# Fitting an antibody Fv to a Campylobacter hepaticus thioredoxin family protein

The surface this Fv covers is mostly helical, mixing lysines and glutamates with a few hydrophobic side chains, and extends onto a neighbouring strand and loop. The target is a thioredoxin family protein from Campylobacter hepaticus, possibly a single domain of it.

Target: MVKVLGLGCISCKTLYVKLQKLIEELNLDVKLIYITDLKLIASYNITTMPILIINEKVICYGRIPNDEKLKEFVLNNIKK

Starting Fv: VH: EVQLVQSGAEVKKPGESLRISCKGSGYGFTSRYITWVRQMPGKGLEWMGRINPYYSKTNYSPSFQGHVTISADKSISTAYLQWSSLKASDTAMYYCARYDLRNDSLFAYWGQGTLVTVSS VL: DIQMTQSPSSLSASVGDRVTITCRASQSIIFNLNWYQQKPGKAPKLLIYAASILVSGVPSRFSGSGSGTDFTLTISSLQPEDFATYYCQQSYSLRSITFGQGTKVEIK

Predicted complex (target, then binder):
Amino acid sequence: MVKVLGLGCISCKTLYVKLQKLIEELNLDVKLIYITDLKLIASYNITTMPILIINEKVICYGRIPNDEKLKEFVLNNIKK
Amino acid sequence: EVQLVQSGAEVKKPGESLRISCKGSGYGFTSRYITWVRQMPGKGLEWMGRINPYYSKTNYSPSFQGHVTISADKSISTAYLQWSSLKASDTAMYYCARYDLRNDSLFAYWGQGTLVTVSS
Amino acid sequence: DIQMTQSPSSLSASVGDRVTITCRASQSIIFNLNWYQQKPGKAPKLLIYAASILVSGVPSRFSGSGSGTDFTLTISSLQPEDFATYYCQQSYSLRSITFGQGTKVEIK
């Protein structure tokens, strides 16, 4: 499960779109979710969005990784 | 810079076969999906399908499944759209397109289009 | 397939007018909506992606809004070069893309 937490900022939407394309381009069978629930977002105690979570682990936050780093993050963390 | 150059206009008769091409240049051709879009004269845009040249994975619109074949040759950075037996209703402009998302910006690259005319 | 319905099919407006085009999806697509401009004889040009993000180089008079199922493209002050057909397109399912039927904008 890949989750992007954000409140509709450009960086948040851009990260989601990057992940959507990456999942398809890597032929991965994973679910991508965009989360805007303020209470849930606050529970992570991270003040800078977007927040990238893969399989319940916070991977990065506050900015969008470059394409190569994002690919590395996804491939290394989608395994259970 | 990414560029998509399509093959030239075609005039064909019903029942003939045809393959048109979309040659990419620039970075990452084989890692990106190439999309085909039909536009019939005076009509709107219709998504036909897409191919990932690296995995040879295709997806077709239900309206085009079984009617066309989308393929690619990654060694020459080229995607193809082909018909085994053209119909008059295949008369249209055909575009290929590719989308790259770099930094914080989406870039859309479209070929110049290939006009296919099918008439007796 | 996710159906995209644009309204109106065509409109006529004067230079300086505020023009609004709407697009409705048959199911929620969150913000996965693109807007394109197409001039006669040319390939479509991407104006807006993710419902509201303006592509670099597109004039600031263009804006997009909406989420869920209802989306709007607005031209705040119509210019002569804005004569074109506009399409919305959902990108929620990259495996089954759909376009709206188009809105032709004519300058009076």
């Amino acid at each position: 499960m890949v989750k992007v937490l954000g409140l509709g900022c450009i960086s948040c939407k851009t990260l989601y779109v990057k992940l959507q394309k990456l999942i398809e381009e890597l032929n991965l069978d994973v679910k991508l979710i965009y989360i805007t629930d303020l209470k849930l977002i606050a529970s992570y105690n991270i003040t800078t969005m977007p927040i990238l979570i893969i399989n319940e682990k916070v991977i990065c936050y506050g900015r969008i990784p470059n394409d190569e780093k994002l690919k590395e993050f996804v491939l290394n963390n989608i395994k259970k | 810079e990414v560029q998509l150059v399509q093959s030239g206009a075609e005039v064909k008769k019903p029942g003939e076969s045809l393959r048109i091409s979309c040659k990419g240049s620039g970075y990452g051709f084989t890692s990106r999906y190439i999309t085909w879009v039909r536009q019939m004269p005076g009509k709107g845009l219709e998504w036909m399908g897409r191919i990932n040249p690296y995995y040879s994975k295709t997806n077709y619109s239900p309206s085009f499944q079984g009617h066309v074949t989308i393929s690619a040759d990654k060694s020459i950075s080229t995607a193809y759209l082909q018909w085994s037996s053209l119909k008059a209703s295949d008369t249209a402009m055909y575009y290929c397109a590719r989308y790259d998302l770099r930094n914080d910006s989406l870039f859309a690259y479209w070929g110049q289009g290939t006009l296919v005319t099918v008439s007796s | 397939d996710i159906q995209m319905t644009q309204s109106p099919s065509s409109l006529s407006a004067s230079v300086g007018d505020r023009v609004t085009i709407t697009c409705r999806a048959s199911q929620s697509i969150i913000f996965n909506l693109n807007w394109y401009q197409q001039k006669p004889g040319k390939a479509p040009k991407l104006l807006i992606y993710a419902a509201s993000i303006l592509v670099s180089g597109v004039p600031s008079r263009f804006s997009g809004s909406g989420s869920g199922t209802d989306f709007t493209l607005t031209i705040s002050s119509l210019q002569p070069e804005d004569f074109a057909t506009y399409y919305c397109q959902q990108s929620y399912s990259l495996r089954s893309i759909t376009f709206g039927q188009g809105t032709k904008v004519e300058i009076k």

All structures and binding changes here are computed, and none has been checked by measurement. Numbering runs sequentially along each chain. HC and LC mark the binder's heavy and light chains, and unprefixed residues belong to the target. Each mutant is built on and compared with the incumbent, the best design so far.

## The Tyr16 patch and the heavy-chain loops

Under HC Tyr54→Arg and LC Asn32→Leu, the interface is predicted to become stronger. LC Asn32 only grazes Tyr16 and Gln20, whereas leucine settles against Tyr16, a natural partner for a nonpolar side chain. HC position 54 goes from no stable contact to brushing Leu26, while LC Leu94 loses Lys21 and LC Arg95 eases off Glu24. The leucine is the likelier contributor, but neither edit is tested alone. Both carry forward in the new incumbent.

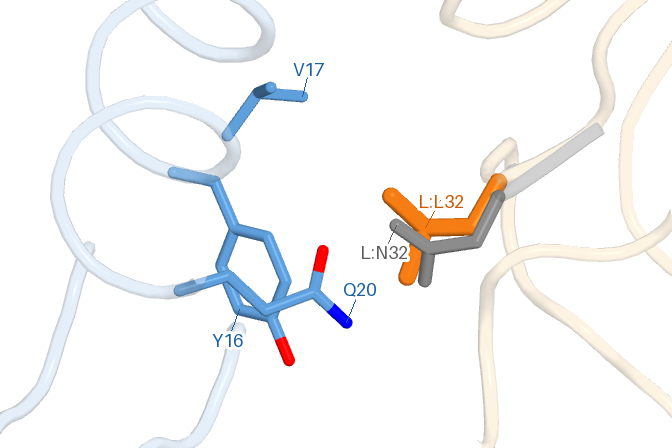
LC Asn32→Leu beside Tyr16, Val17 and Gln20, with the old side chain gray, the new one orange and target residues blue. Each close-up shows one of several predicted models, with close polar atoms joined by dashes; the description keeps to bonds found in a majority of the models.

For HC Tyr99→Leu with LC Ile30→Trp, the computed outcome is strongly negative for binding. In the incumbent, HC Tyr99 lightly meets Lys21 and Glu25, and LC Ile30 rests against Tyr16 and Tyr34. The mutant cannot be placed reliably on the target, so there are no new contacts to interpret.

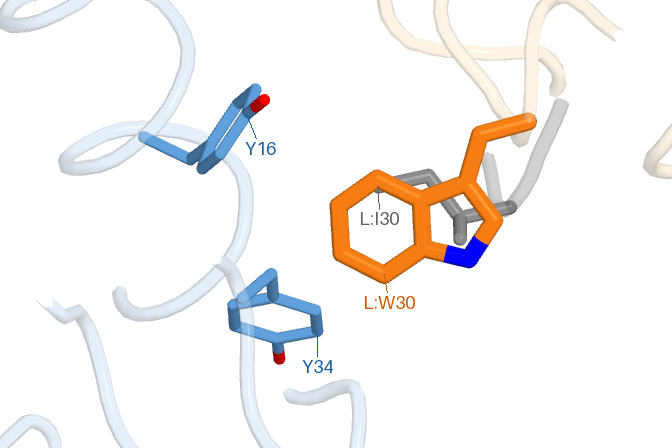
LC Ile30→Trp with Tyr16 and Tyr34.

## Around Glu24 and Glu25

HC Asn52→Tyr plus LC Tyr92→Gln is predicted to be weaker than the incumbent. HC Asn52 hydrogen-bonds to the Glu25 backbone, while tyrosine merely leans on that residue. LC Gln92 forms a backbone hydrogen bond with Gln20, which the old tyrosine only skims. HC Tyr55 also loses Leu26 and Asn27, and HC Leu106 loses Lys21, so the bulky ring may be displacing its neighbours.

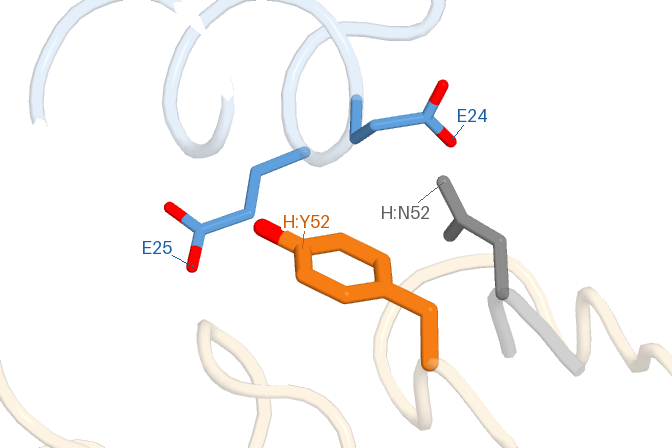
HC Asn52→Tyr with Glu24 and Glu25.

Once HC Arg50→His is made, the modelled interaction is undermined. Arginine forms a salt bridge with Glu24, which the shorter, mostly neutral histidine hardly reaches. That probably explains the loss, though HC Leu101 also leaves Val17, HC Leu106 leaves Lys21, and HC Arg54 nears the like-charged Lys71. New contacts from HC Asp100 to Lys21 and LC Arg95 to Glu24 do not compensate.

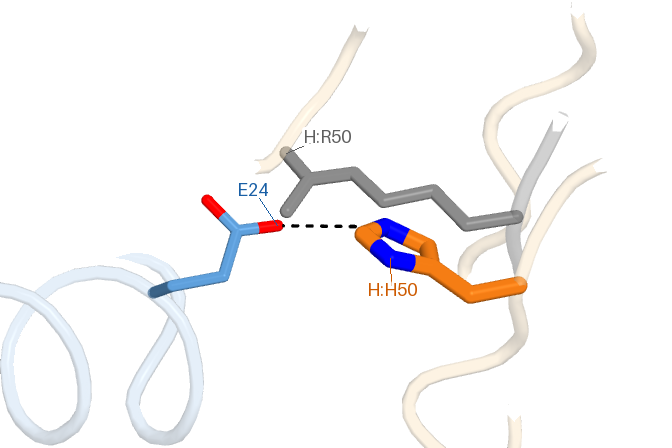
HC Arg50→His with Glu24.

If HC Ser31→Arg and LC Ala51→Leu are introduced, the predicted verdict is severe impairment. Before and after, these positions make only glancing contact, with Glu25 and Lys13 respectively. Elsewhere, HC Tyr55 loses Leu26 and HC Leu101 loses Lys18. The larger side chains may disturb their loops, but the contacts do not explain so large a drop.

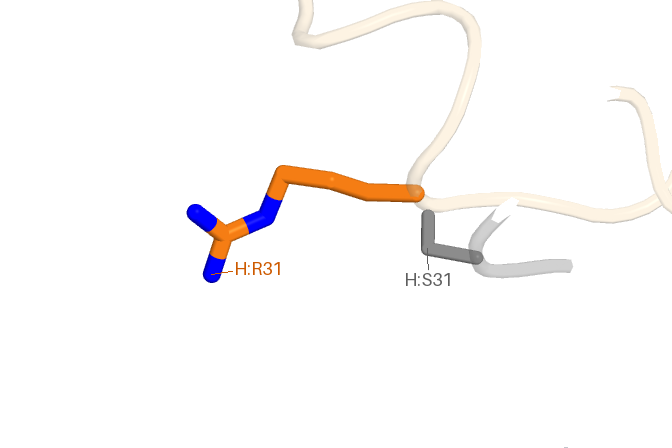
HC Ser31→Arg, with no target residue near enough to draw.

Under HC Tyr33→Phe and LC Ala50→Leu, the interface is expected to weaken. Phenylalanine keeps the tyrosine's contacts with Glu24 and Glu25, and LC Leu50 adds Val17 to the alanine's contact with Lys13. Meanwhile, Lys21 trades HC Leu106 for HC Leu101. The missing hydroxyl or the extra bulk could be responsible.

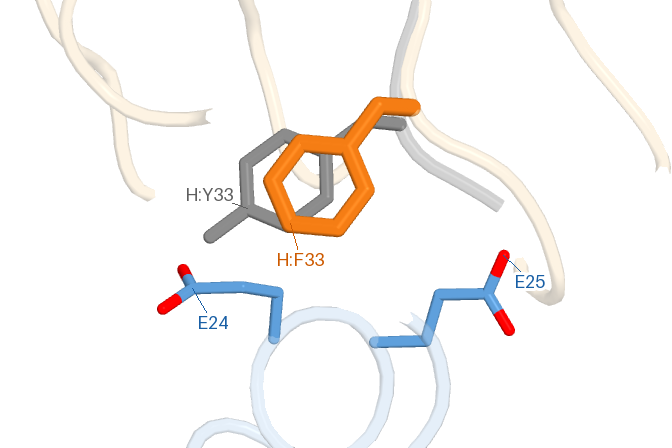
HC Tyr33→Phe with Glu24 and Glu25.

## CDR-H3 and CDR-L1 along the helix

For HC Leu101→Tyr, the computed outcome is flat, and the incumbent stays. Leucine lies against Val17 and Lys18, whereas tyrosine lies against Lys18 and Lys21. Gaining a lysine's hydrocarbon stem seems roughly to offset giving up the valine.

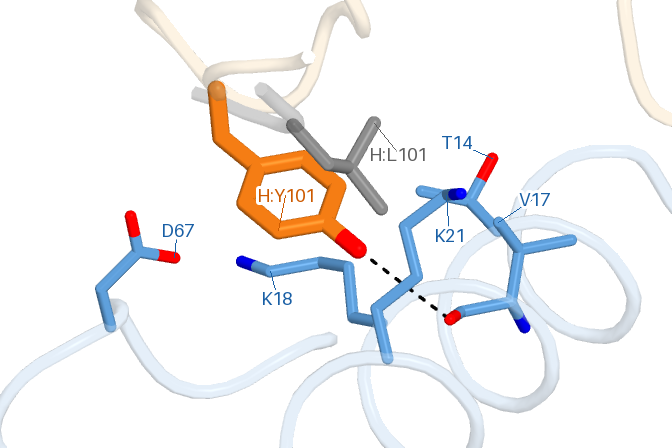
HC Leu101→Tyr amid Thr14, Val17, Lys18, Lys21 and Asp67.

HC Leu106→Thr is predicted to be weaker than the incumbent. Leucine covers Lys21, which the shorter, more polar threonine scarcely reaches. HC Tyr99 and HC Leu101 close in on that lysine, but HC Leu101 loses Val17. Nonpolar reach at HC position 106 apparently helps seat the loop.

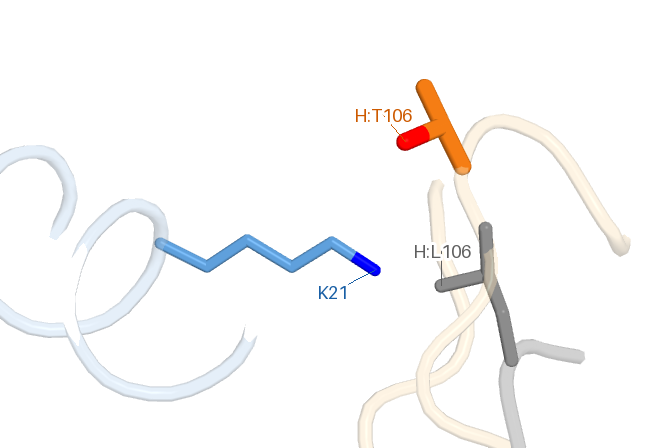
HC Leu106→Thr beside Lys21, with the old binder laid onto the new pose.

Once LC Phe31→Trp and LC Tyr92→Leu are made, the modelled interaction is badly undermined. Tryptophan retains the phenylalanine's partners, Lys13, Tyr16 and Tyr34, and LC position 92 still just brushes Gln20. However, LC Ile30 loses Tyr16 and HC Tyr55 loses Leu26, while HC Tyr99 gains Lys21 and LC Ile53 gains Lys13. The Fv may be shifting, though either edit could cause that.

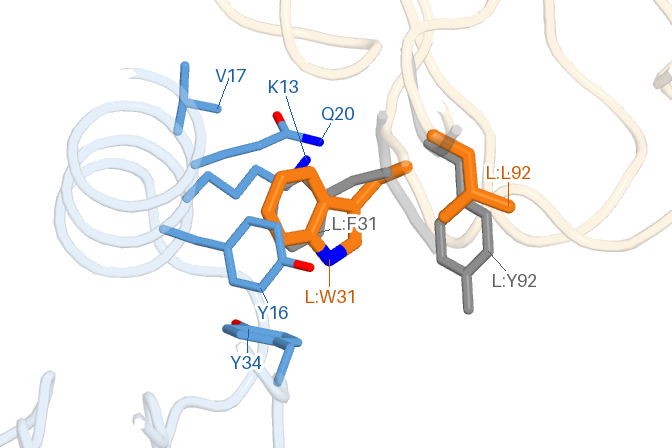
LC Phe31→Trp and LC Tyr92→Leu with Lys13, Tyr16, Val17, Gln20 and Tyr34.

If HC Tyr99→Trp and LC Phe31→Tyr are introduced, the predicted verdict is major impairment. Both edits enlarge a ring, one at the edge of Lys21 and Glu25, the other nestled among Lys13, Tyr16 and Tyr34. Crowding is plausible, but no trustworthy bound structure emerges to show it.

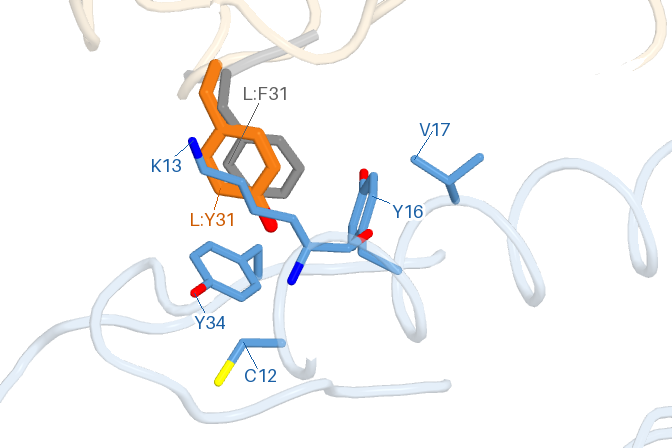
LC Phe31→Tyr with Cys12, Lys13, Tyr16, Val17 and Tyr34.

Under HC Lys57→Arg and HC Tyr99→Lys, the interface is expected to become much weaker. HC Lys57 hydrogen-bonds to Asn27 in the incumbent, but the mutant's placement is too uncertain to say whether arginine does. Every replacement of HC Tyr99 so far has this result, suggesting a structural role despite its light contact, although each comes with another edit.

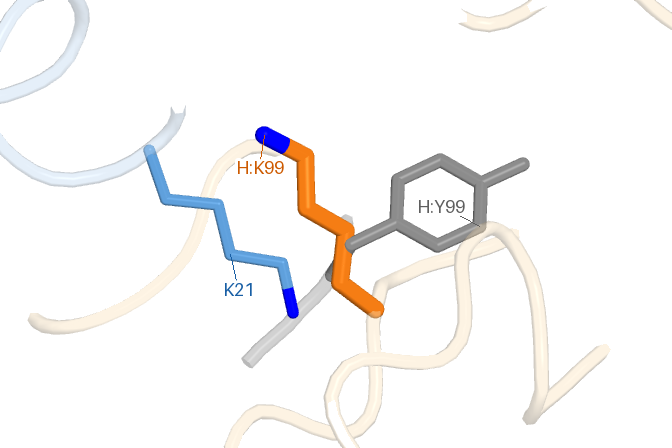
HC Tyr99→Lys beside Lys21.

For HC Leu101→Phe, the computed outcome is positive for binding. Phenylalanine keeps the leucine's contacts with Val17 and Lys18 and adds Lys21, while HC Asp104 picks up Ile64. Tyrosine also reaches Lys21 but loses Val17, so a ring without the hydroxyl seems to fit the valine and both lysine stems best. This mutant becomes the incumbent.

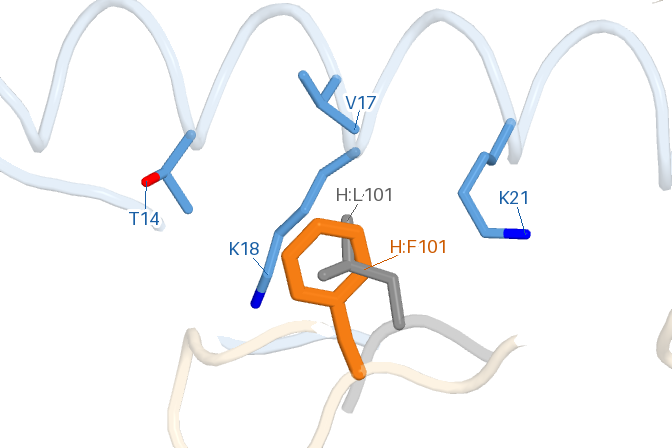
HC Leu101→Phe with Thr14, Val17, Lys18 and Lys21.

## The flanks of the site and Gln20

HC Arg32→Pro plus HC Tyr33→Ile is predicted to be about equivalent to the incumbent, which stays. Proline gives up the salt bridge to Glu25, while isoleucine takes over the tyrosine's contacts with Glu24 and Glu25. HC Asn52 gains a hydrogen bond to the Glu24 backbone and LC Arg95 moves against that residue, perhaps balancing the additional loss of HC Lys57 from Asn27 and HC Asp104 from Ile64.

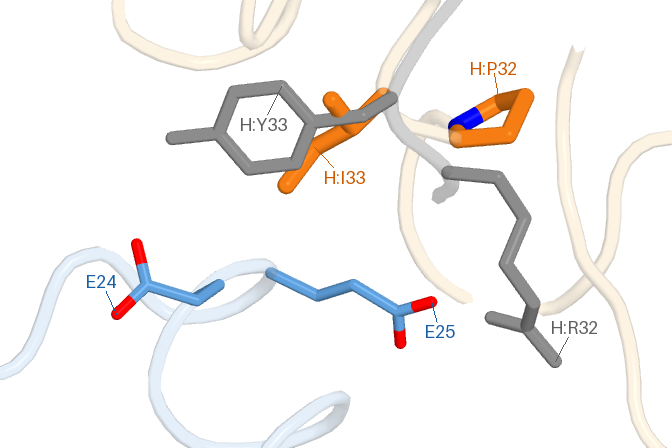
HC Tyr33→Ile and HC Arg32→Pro with Glu24 and Glu25.

Once LC Ile53→Leu is made, the modelled interaction is preserved at about the incumbent's level, and the edit is not kept. Both isomers sit against Ile10. Leucine adds Lys13, while HC Asp104 loses Ile64. Either branched hydrophobe seems adequate here.

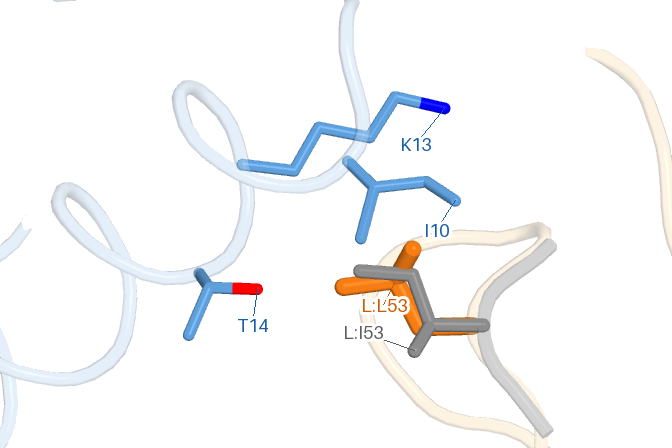
LC Ile53→Leu with Ile10, Lys13 and Thr14.

If LC Tyr49→Gln and LC Tyr92→Leu are introduced, the predicted verdict is heavy impairment. The framework residue LC Tyr49 skims Thr14 and Val17, whereas glutamine grazes Lys21. LC position 92 keeps its backbone hydrogen bond with Gln20. CDR-H3 gains contacts with Lys21 and Asp67, but HC Tyr33 and HC Asn52 lose Glu25, and HC Tyr55 loses Leu26. This suggests a pivot away from that end of the site, attributable to neither edit alone.

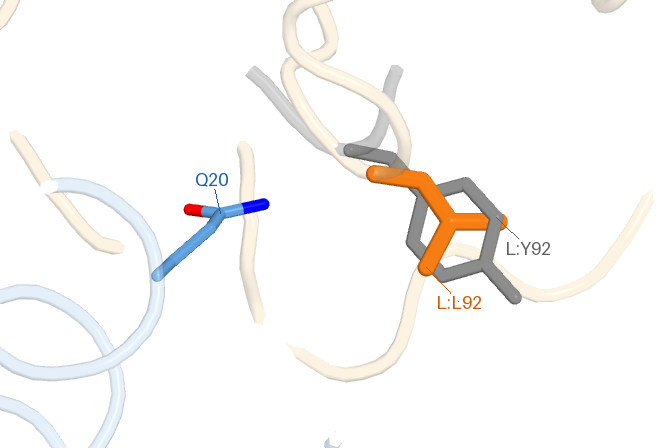
LC Tyr92→Leu beside Gln20.

Under HC Arg32→Pro alone, the interface is expected to become neither stronger nor weaker, so arginine stays. Its salt bridge with Glu25 gives way to simple contact with the proline ring, and HC Asp104 loses Ile64. The bridge appears dispensable, which also suggests that HC Tyr33→Ile is roughly neutral alongside the proline.

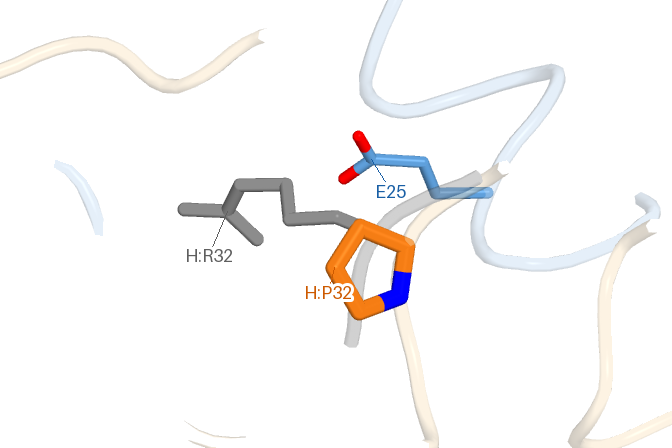
HC Arg32→Pro beside Glu25.

## What this target wants from a binder

The best design overall carries HC Tyr54→Arg, HC Leu101→Phe and LC Asn32→Leu. It is predicted to bind far better than the start, with a confidently modelled interface.

Final Fv: VH: EVQLVQSGAEVKKPGESLRISCKGSGYGFTSRYITWVRQMPGKGLEWMGRINPRYSKTNYSPSFQGHVTISADKSISTAYLQWSSLKASDTAMYYCARYDFRNDSLFAYWGQGTLVTVSS VL: DIQMTQSPSSLSASVGDRVTITCRASQSIIFLLNWYQQKPGKAPKLLIYAASILVSGVPSRFSGSGSGTDFTLTISSLQPEDFATYYCQQSYSLRSITFGQGTKVEIK

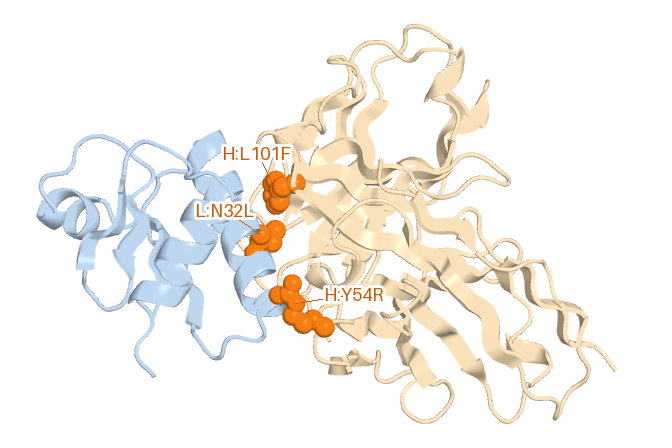
The whole final complex, with the target pale blue, the binder pale orange and side chains that differ from the start as orange spheres.

The predictions favor nonpolar cover along the helix. HC Phe101 spans Val17, Lys18 and Lys21, and HC Leu106 supports it at Lys21. LC Ile30, LC Phe31 and LC Leu32 surround Tyr16, and either isoleucine or leucine at LC position 53 serves Ile10.

Among polar contacts, they favor a long positive side chain at HC position 50 for Glu24, which LC Arg95 also pairs with. The best design additionally has HC Asp104 bridging to Lys18, HC Asn52 bonding to the Glu25 backbone and LC backbone bonds to Gln20. The bridge from HC Arg32 to Glu25 looks optional, and HC Arg54, close to Lys71, has no demonstrated benefit of its own.

The predictions argue against shortening HC Arg50 or HC Leu106. On the weaker evidence of paired edits, they also discourage replacing HC Tyr99 or LC Tyr92, enlarging LC Ile30, LC Phe31, LC Ala50 or LC Ala51, and making changes that pull HC Tyr55 off Leu26.